A phenylalanine in a loop of the YopX protein from Myroides odoratus marked one end of the site examined here. Beside it ran a short strand bearing an isoleucine and a valine, with acidic residues around the margins. The starting design was a helical minibinder of 80 residues. All structures described here, and all gains, losses and neutral effects, were computational estimates rather than measurements.

The target sequence was: MIQANEVRIGNWIEYDNRFFQIDTIAEVFPTLNTGEFGIGVVDWNNIKPIELTEERLLQCGFIIRTQDDDAFAEYHHNGIFFKSTVFDVTEKCSVLVIIGLGKIEVHYLHQLQNLYFALTGKELEINL

The starting binder sequence was: DNMAIAYRFARAFNQFRDDAHADPKNVDAIMAKYEKLFLALIDQMKPKSAKDERAKRMMQKLLVRAKQMQAKIRAKVARQ

Folding the sequences together gives this model.
């Protein structure tokens, strides 16, 4: 379940088992970019977050690394490291960034997009 | 109720989009078909809350966007 205050225009979401970027944010009828002059008018209740997986992180430009037979993904930008949890049979993962003594963990693609933007001022390049 | 009217509008909008892209040479006839329904649904909504008022305003904005889509598709067809 995604609420309007959790997303920005351009965030990737799932609707009807397909991936779209949010075009407009509105209380009643957000819209999705469906390509070539098209928009989709949807209900917030039918929009799902996209789970982070190995495949999704590769599509975001992450690099696969191995350590002690464990595999995970890493992305580096200007001294900021984004590291996934170790990949397992569930195929789901999260991404961590360590900031000072704290850490931030995200579980969905739109959260990763917003974290990257907050830390770098740039949009993460994603090829779904 | 008013939300049911709004959902009918949203489905009609998406159907217009799909029909217009499937048969772009006939976009003006397709819009003529759907515009009557859009206007009727907008008129049929009688807001009873602030949320209803925002929904009706969004339907009006979506009608404007549908006409913009019609114009862009018409222009694309004219270039071919």
């Amino acid at each position: 379940m995604i609420q309007a205050n959790e997303v920005r225009i351009g965030n990737w979401i799932e609707y009807d088992n397909r991936f779209f970027q949010i075009d407009t944010i509105a209380e009643v009828f957000p819209t999705l970019n469906t390509g070539e002059f098209g928009i989709g008018v949807v209900d917030w209740n039918n929009i799902k977050p996209i789970e982070l997986t190995e495949e999704r992180l590769l599509q975001c430009g992450f690099i696969i690394r191995t350590q002690d037979d464990d595999a995970f993904a890493e992305y580096h930008h200007n001294g900021i490291f984004f590291k996934s949890t170790v990949f397992d049979v569930t195929e789901k993962c999260s991404v961590l960034v360590i900031i000072g003594l704290g850490k931030i963990e995200v579980h969905y693609l739109h959260q990763l997009q917003n974290l990257y933007f907050a830390l770098t001022g740039k949009e993460l390049e994603i090829n779904l | 109720d008013n939300m049911a009217i709004a959902y009918r509008f949203a489905r009609a909008f998406n159907q217009f989009r799909d029909d217009a892209h499937a048969d772009p040479k006939n976009v003006d006839a397709i819009m003529a078909k759907y515009e009557k329904l859009f206007l009727a649904l907008i008129d049929q909504m009688k807001p009873k809350s602030a949320k209803d008022e925002r929904a009706k305003r969004m339907m009006q904005k979506l009608l404007v966007r549908a006409k913009q889509m019609q114009a862009k598709i018409r222009a694309k067809v004219a270039r071919q």

The binder's first helix lay across target Phe29, Ile39 and Val41 and made hydrogen bonds to the target backbone. Its third helix stretched from target Glu27 and Val28 to Glu36 and Phe37.

The first candidate carried glutamate in place of Asn14 in the first helix, and its predicted binding was greatly diminished. The asparagine had rested against target Val41 and hydrogen-bonded to its backbone, whereas the mutant could not be placed reliably on the target. An amide can both donate and accept hydrogen bonds, and a longer, charged side chain that only accepts them probably suited this strand poorly.

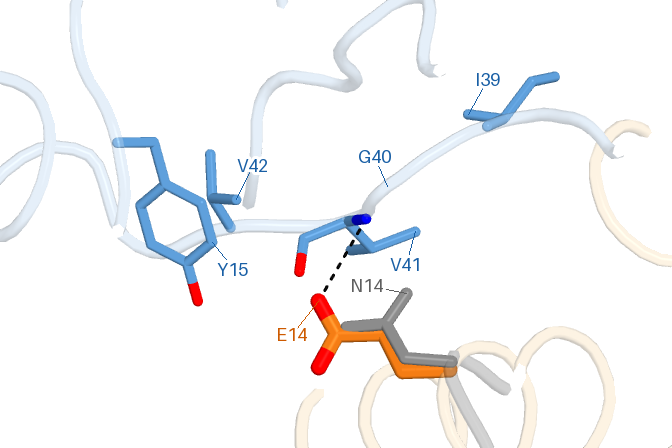
Glutamate (orange) in place of binder Asn14 (gray), with target residues in blue, including Ile39, Gly40 and Val41. Throughout, dashed lines are the polar contacts of just the one model drawn; the text counts only contacts that most of the models share.

Glutamine in place of His21, further along the first helix, was predicted to strengthen binding. Histidine had hydrogen-bonded to the backbone of target Glu36, and glutamine reached that of Gly35 as well, plausibly because its flexible amide could adapt to both. Elsewhere, binder Met58 gained contact with target Ala26, and binder Lys76 lost its salt bridge to Glu36. This candidate became the best design so far.

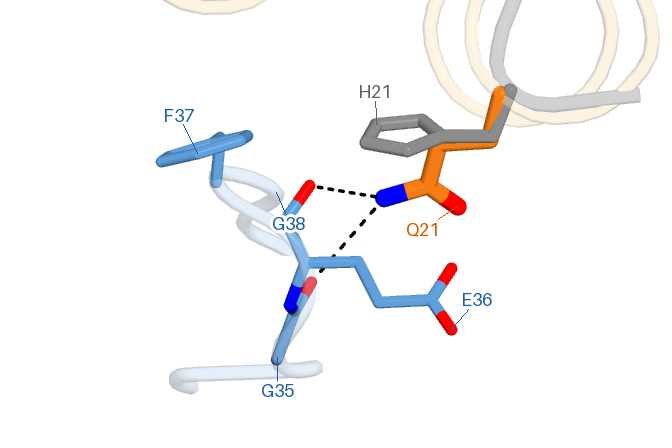
Glutamine in place of binder His21, with target Gly35, Glu36, Phe37 and Gly38.

Versus the best design so far, the variant with isoleucine in place of Ala10 was computed to be much the weaker binder. This first-helix alanine had fitted against target Phe29 and Val41, and with isoleucine no dependable arrangement of the complex emerged. The branched side chain probably needed more room than the helix's close approach allowed.

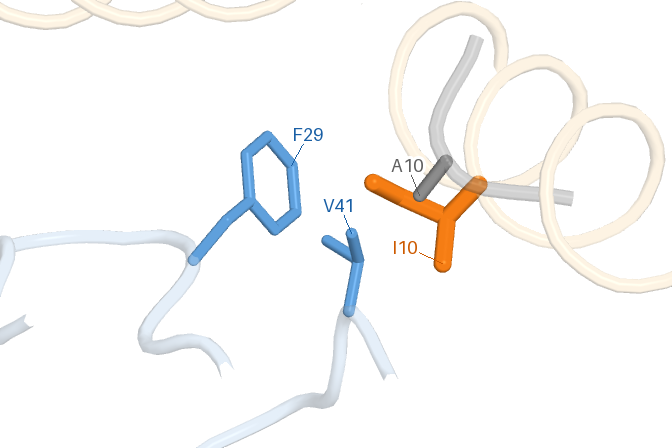
Isoleucine in place of binder Ala10, with target Phe29 and Val41.

Applied to the same design, phenylalanine in place of Tyr7 disfavored predicted binding. The tyrosine, in the first helix, had formed a hydrogen bond with target Asp43. Phenylalanine lay against target Phe29 and Asp43 but had no hydroxyl to offer, which suggested that ring contact alone did not replace the polar group.

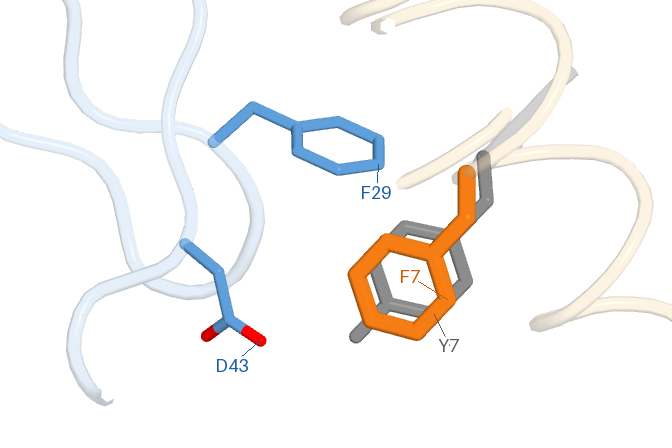
Phenylalanine in place of binder Tyr7, with target Phe29 and Asp43.

With tyrosine in place of Leu62, in the third helix, modelled binding was sharply diminished. Leucine had made hydrophobic contact with target Phe29 and Val41, but the mutant's position on the target was uncertain. A large ring with a polar tip was presumably hard to accommodate there.

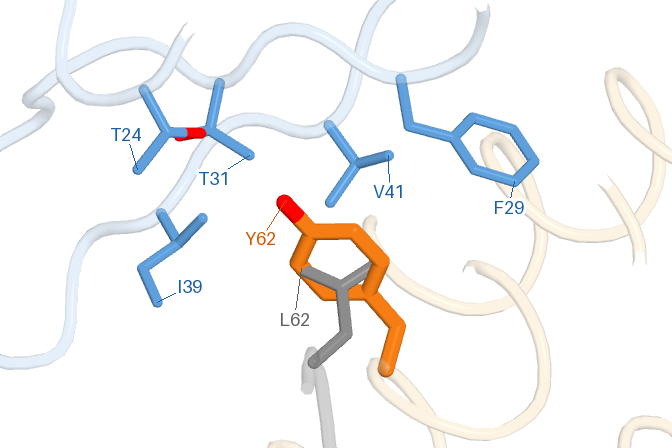
Tyrosine in place of binder Leu62, with target Phe29, Thr31, Ile39 and Val41.

Arginine in place of Ala78 left predicted binding essentially unchanged. Near the end of the third helix, neither residue made lasting contact with the target, so the added charge apparently had no partner. The mutation was not retained.

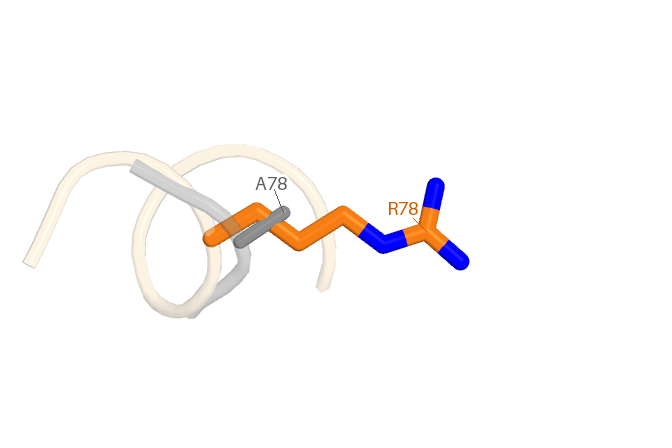
Arginine in place of binder Ala78, with no target residue near enough to be drawn.

Compared with the best design so far, the candidate with threonine in place of Leu62 was expected to bind far more weakly. Leucine's contacts with target Phe29 and Val41 gave way to a complex that could not be modelled with confidence. Threonine is shorter and more polar, and less suited to a helix. Together with the tyrosine result, this pointed to a need for a medium-sized hydrophobic residue.

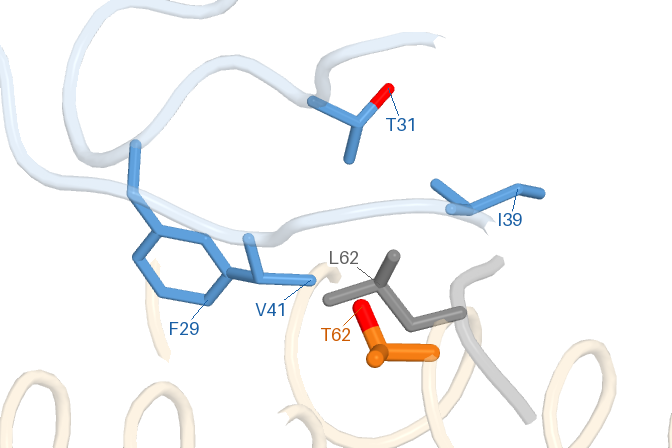
Threonine in place of binder Leu62, with target Phe29, Thr31, Ile39 and Val41.

Introducing methionine in place of Ala10 disfavored computed binding. Methionine kept alanine's contacts with target Phe29 and Val41 and extended to Val42, and binder Lys76 regained its salt bridge. However, binder Leu62 lost touch with Phe29. The flexible chain seemed easier to house than isoleucine, but may have wedged apart the neighboring packing.

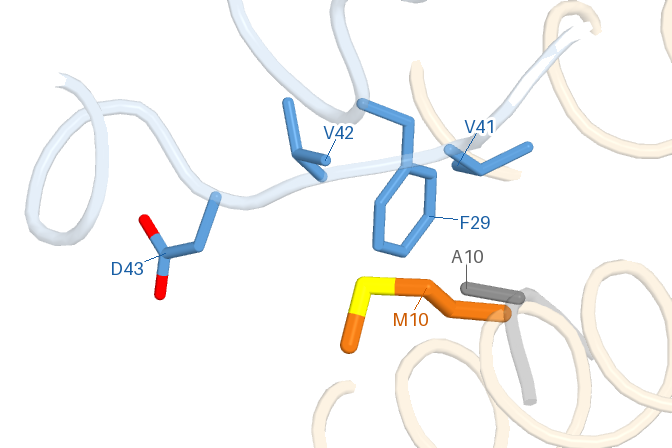
Methionine in place of binder Ala10, with target Phe29, Val41, Val42 and Asp43.

The next candidate had lysine in place of Arg65, and its predicted binding was diminished. From the third helix, arginine had lain against target Ile39 and formed a salt bridge with target Asp23. Lysine kept only the Ile39 contact. Positive charge alone thus appeared insufficient without the reach of the guanidinium group.

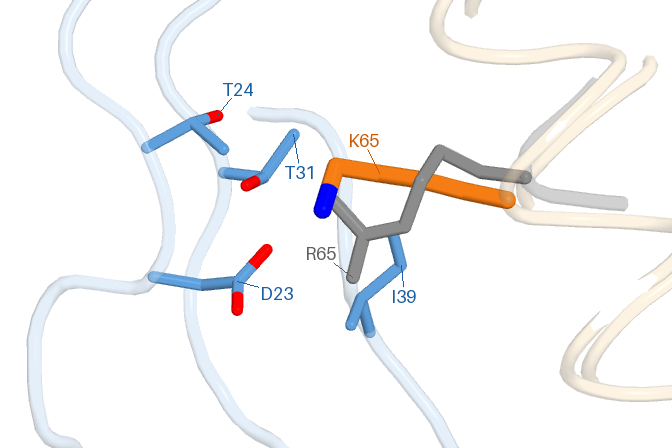
Lysine in place of binder Arg65, with target Asp23, Thr24, Thr31 and Ile39.

Glutamate in place of Met58, also in the third helix, strengthened modelled binding. Methionine had leaned on target Ala26 and Phe29. Glutamate touched Ala26 and Val28 and hydrogen-bonded to the backbone of Glu27, Val28 and Phe29. Contact with target Glu27 was also gained by binder Arg54 and lost by binder Lys51. A slender side chain with a polar tip probably suited the loop's exposed backbone, despite the nearby negative charge of Glu27. The mutation was carried forward alongside Gln21.

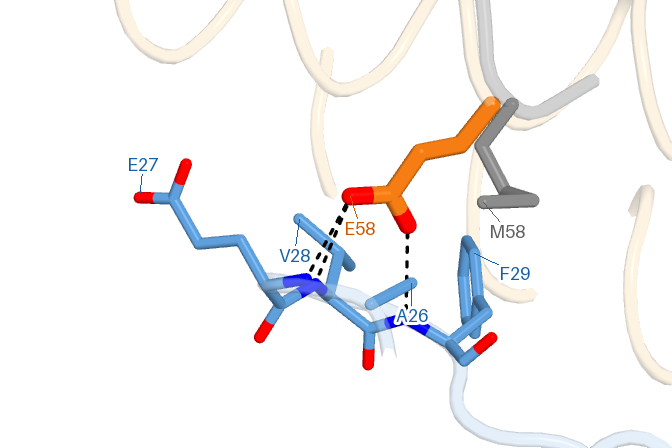
Glutamate in place of binder Met58, with target Ala26, Glu27, Val28 and Phe29.

Against this updated design, the variant with histidine in place of Tyr7 was predicted to be about an equally good binder. Tyrosine had contacted target Phe29 and hydrogen-bonded to Asp43, while histidine merely grazed both. The contacts did not explain why histidine was tolerated when phenylalanine had not been, although both tolerated rings were polar. Tyrosine was kept.

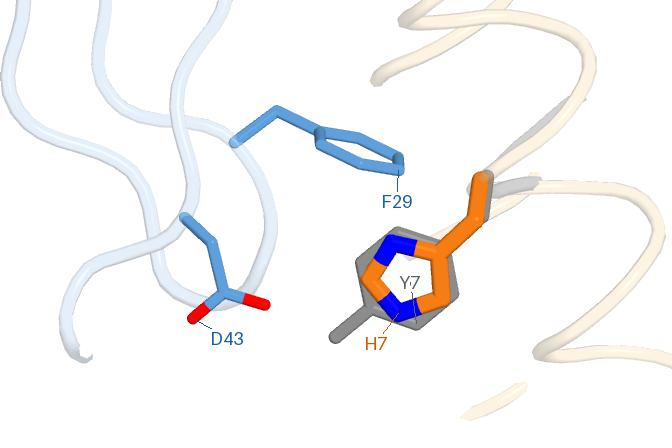
Histidine in place of binder Tyr7, with target Phe29 and Asp43.

Applied to the best design so far, glutamine in place of Arg17 strongly disfavored predicted binding. Like arginine, this first-helix glutamine touched target Gly38 and hydrogen-bonded to the backbone of Ile39, against which it now also rested. The losses lay elsewhere: binder Tyr7 no longer bonded to target Asp43, nor binder Gln21 to Gly35 and Glu36, although the Lys76 salt bridge returned. Arginine may have helped to seat the whole helix.

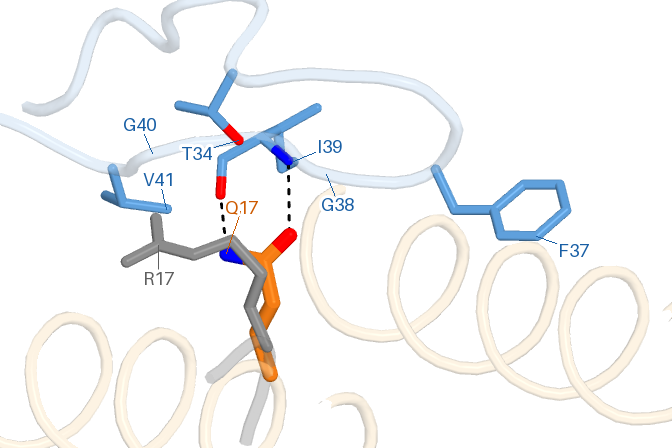
Glutamine in place of binder Arg17, with target Phe37, Gly38, Ile39 and Gly40.

In the candidate with tyrosine in place of Glu58, computed binding was greatly diminished. Tyrosine lay against target Ala26 and Phe29 but kept glutamate's backbone hydrogen bonding only at Phe29. Binder Met3 gained contact with target Val28, while binder Gln21 lost its backbone bonds. The bulky ring may have tilted the binder, with consequences at the far end of the site.

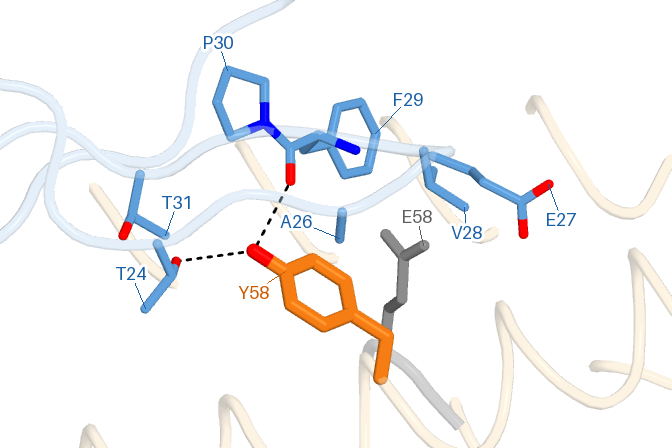
Tyrosine in place of binder Glu58, with target Ala26, Glu27, Val28 and Phe29.

Glutamate in place of Asn14, now tested with Gln21 and Glu58 present, was predicted to weaken binding severely. This time the complex could be modelled, and glutamate kept a backbone hydrogen bond to target Val41 while its packing moved from Val41 to Gly40. Binder Met69 shifted from target Gly38 to Ile39, binder Lys76 paired with Glu36, and binder Gln21 lost its bond to Gly35. The longer, charged residue apparently reached the strand only by disturbing the fit around it.

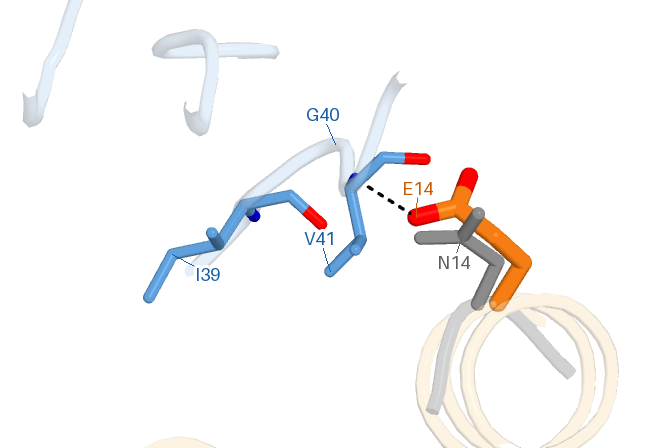
Glutamate in place of binder Asn14, with target Ile39, Gly40 and Val41.

Relative to the best design so far, the variant with tyrosine in place of Ala10 was expected to be a far weaker binder. The ring contacted target Phe29 and Val41, as alanine had, and the salt bridge from binder Lys76 reappeared, but binder Gln21 lost its bonds to Gly35 and Glu36. Every larger residue tried here had fared worse, consistent with bulk holding the first helix off the target.

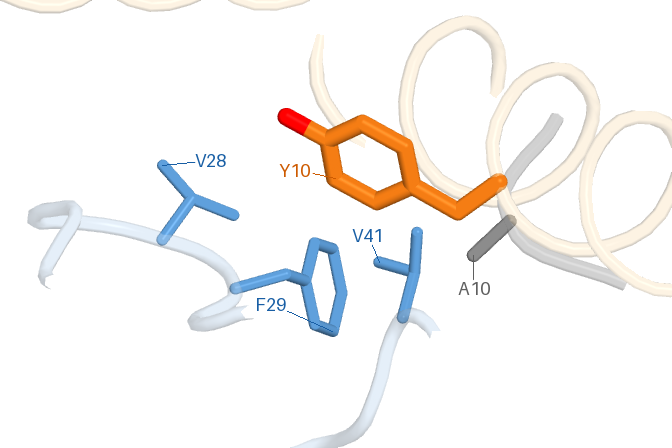
Tyrosine in place of binder Ala10, with target Val28, Phe29 and Val41.

Introduced into the third helix, isoleucine in place of Met69 heavily disfavored modelled binding. Methionine had settled against target Gly38, whereas isoleucine only brushed Phe37 and Ile39. Binder Gln21 lost its bond to Gly35, and the Lys76 salt bridge formed again. Because glycine has no side chain to meet a partner halfway, a long, unbranched residue was probably needed to reach it.

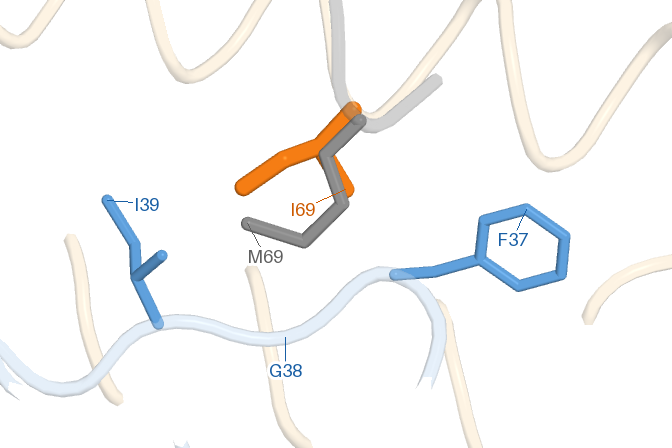
Isoleucine in place of binder Met69, with target Phe37, Gly38 and Ile39.

Another candidate carried leucine in place of Ala55, and its predicted binding was enhanced. This third-helix alanine had scarcely reached target Val28, but leucine lay against both Val28 and Phe29, probably covering hydrophobic surface that had been left open. Binder Glu58 took over from Arg54 in packing against target Glu27, and binder Leu62 lost contact with Phe29. The mutation joined the best design so far.

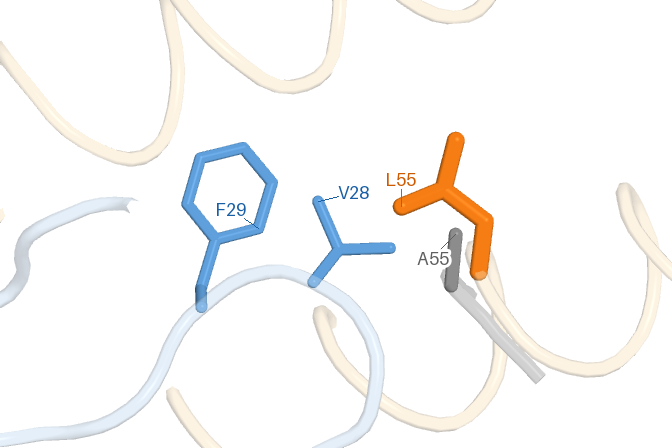
Leucine in place of binder Ala55, with target Val28 and Phe29.

Glutamine in place of Glu58 left computed binding about the same. Of glutamate's contacts along the target loop, glutamine retained only the hydrogen bond to the Phe29 backbone, but it also removed the like charge beside target Glu27. The two effects may have cancelled, and glutamate was kept.

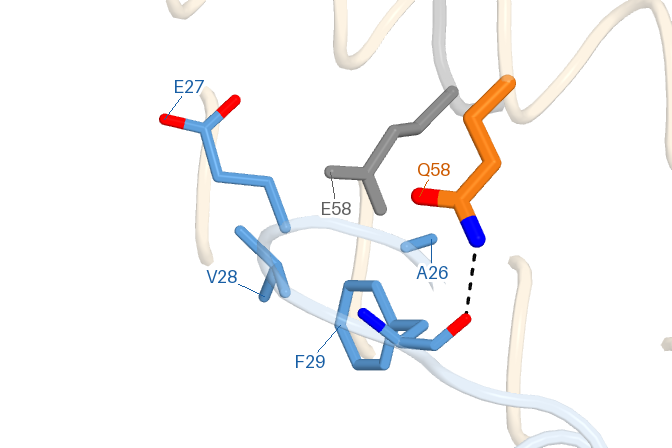
Glutamine in place of binder Glu58, with target Ala26, Glu27, Val28 and Phe29.

The best design overall combined glutamine in place of His21, leucine in place of Ala55 and glutamate in place of Met58. Its interface was modelled with confidence, and it was predicted to bind far better than the starting design.

Its sequence was: DNMAIAYRFARAFNQFRDDAQADPKNVDAIMAKYEKLFLALIDQMKPKSAKDERLKREMQKLLVRAKQMQAKIRAKVARQ

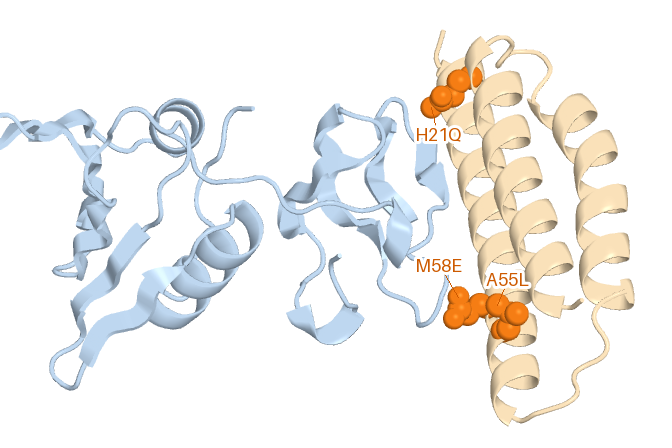
The whole final complex, with the target in pale blue, the binder in pale orange and the side chains of binder Gln21, Leu55 and Glu58 as orange spheres.

Taken together, the predictions favored a binder that covered target Val28, Phe29 and Val41 with hydrophobic side chains of closely matched size: a small alanine at binder position 10 and leucines at 55 and 62. Along the target stretch from Gly35 to Val41, they favored backbone hydrogen bonds from binder Asn14, Arg17 and Gln21, with Met69 lying against target Gly38. Position 58 was best served by a slim polar residue, glutamate or glutamine, facing the loop backbone. Position 65 called for an arginine able to reach target Asp23, and position 7 for a polar ring. Binder Ala6, Phe13, Arg54, Lys72 and Lys76 also touched the target, but were never varied.

The predictions disfavored added bulk at position 10, tyrosine at 58 or 62, threonine at 62, glutamate at 14, and the shorter residues tried at 17, 65 and 69. An extra contact was not in itself a sign of improvement, since the salt bridge from binder Lys76 to target Glu36 returned repeatedly in candidates predicted to bind more weakly, often as Gln21 loosened its hold on the target backbone.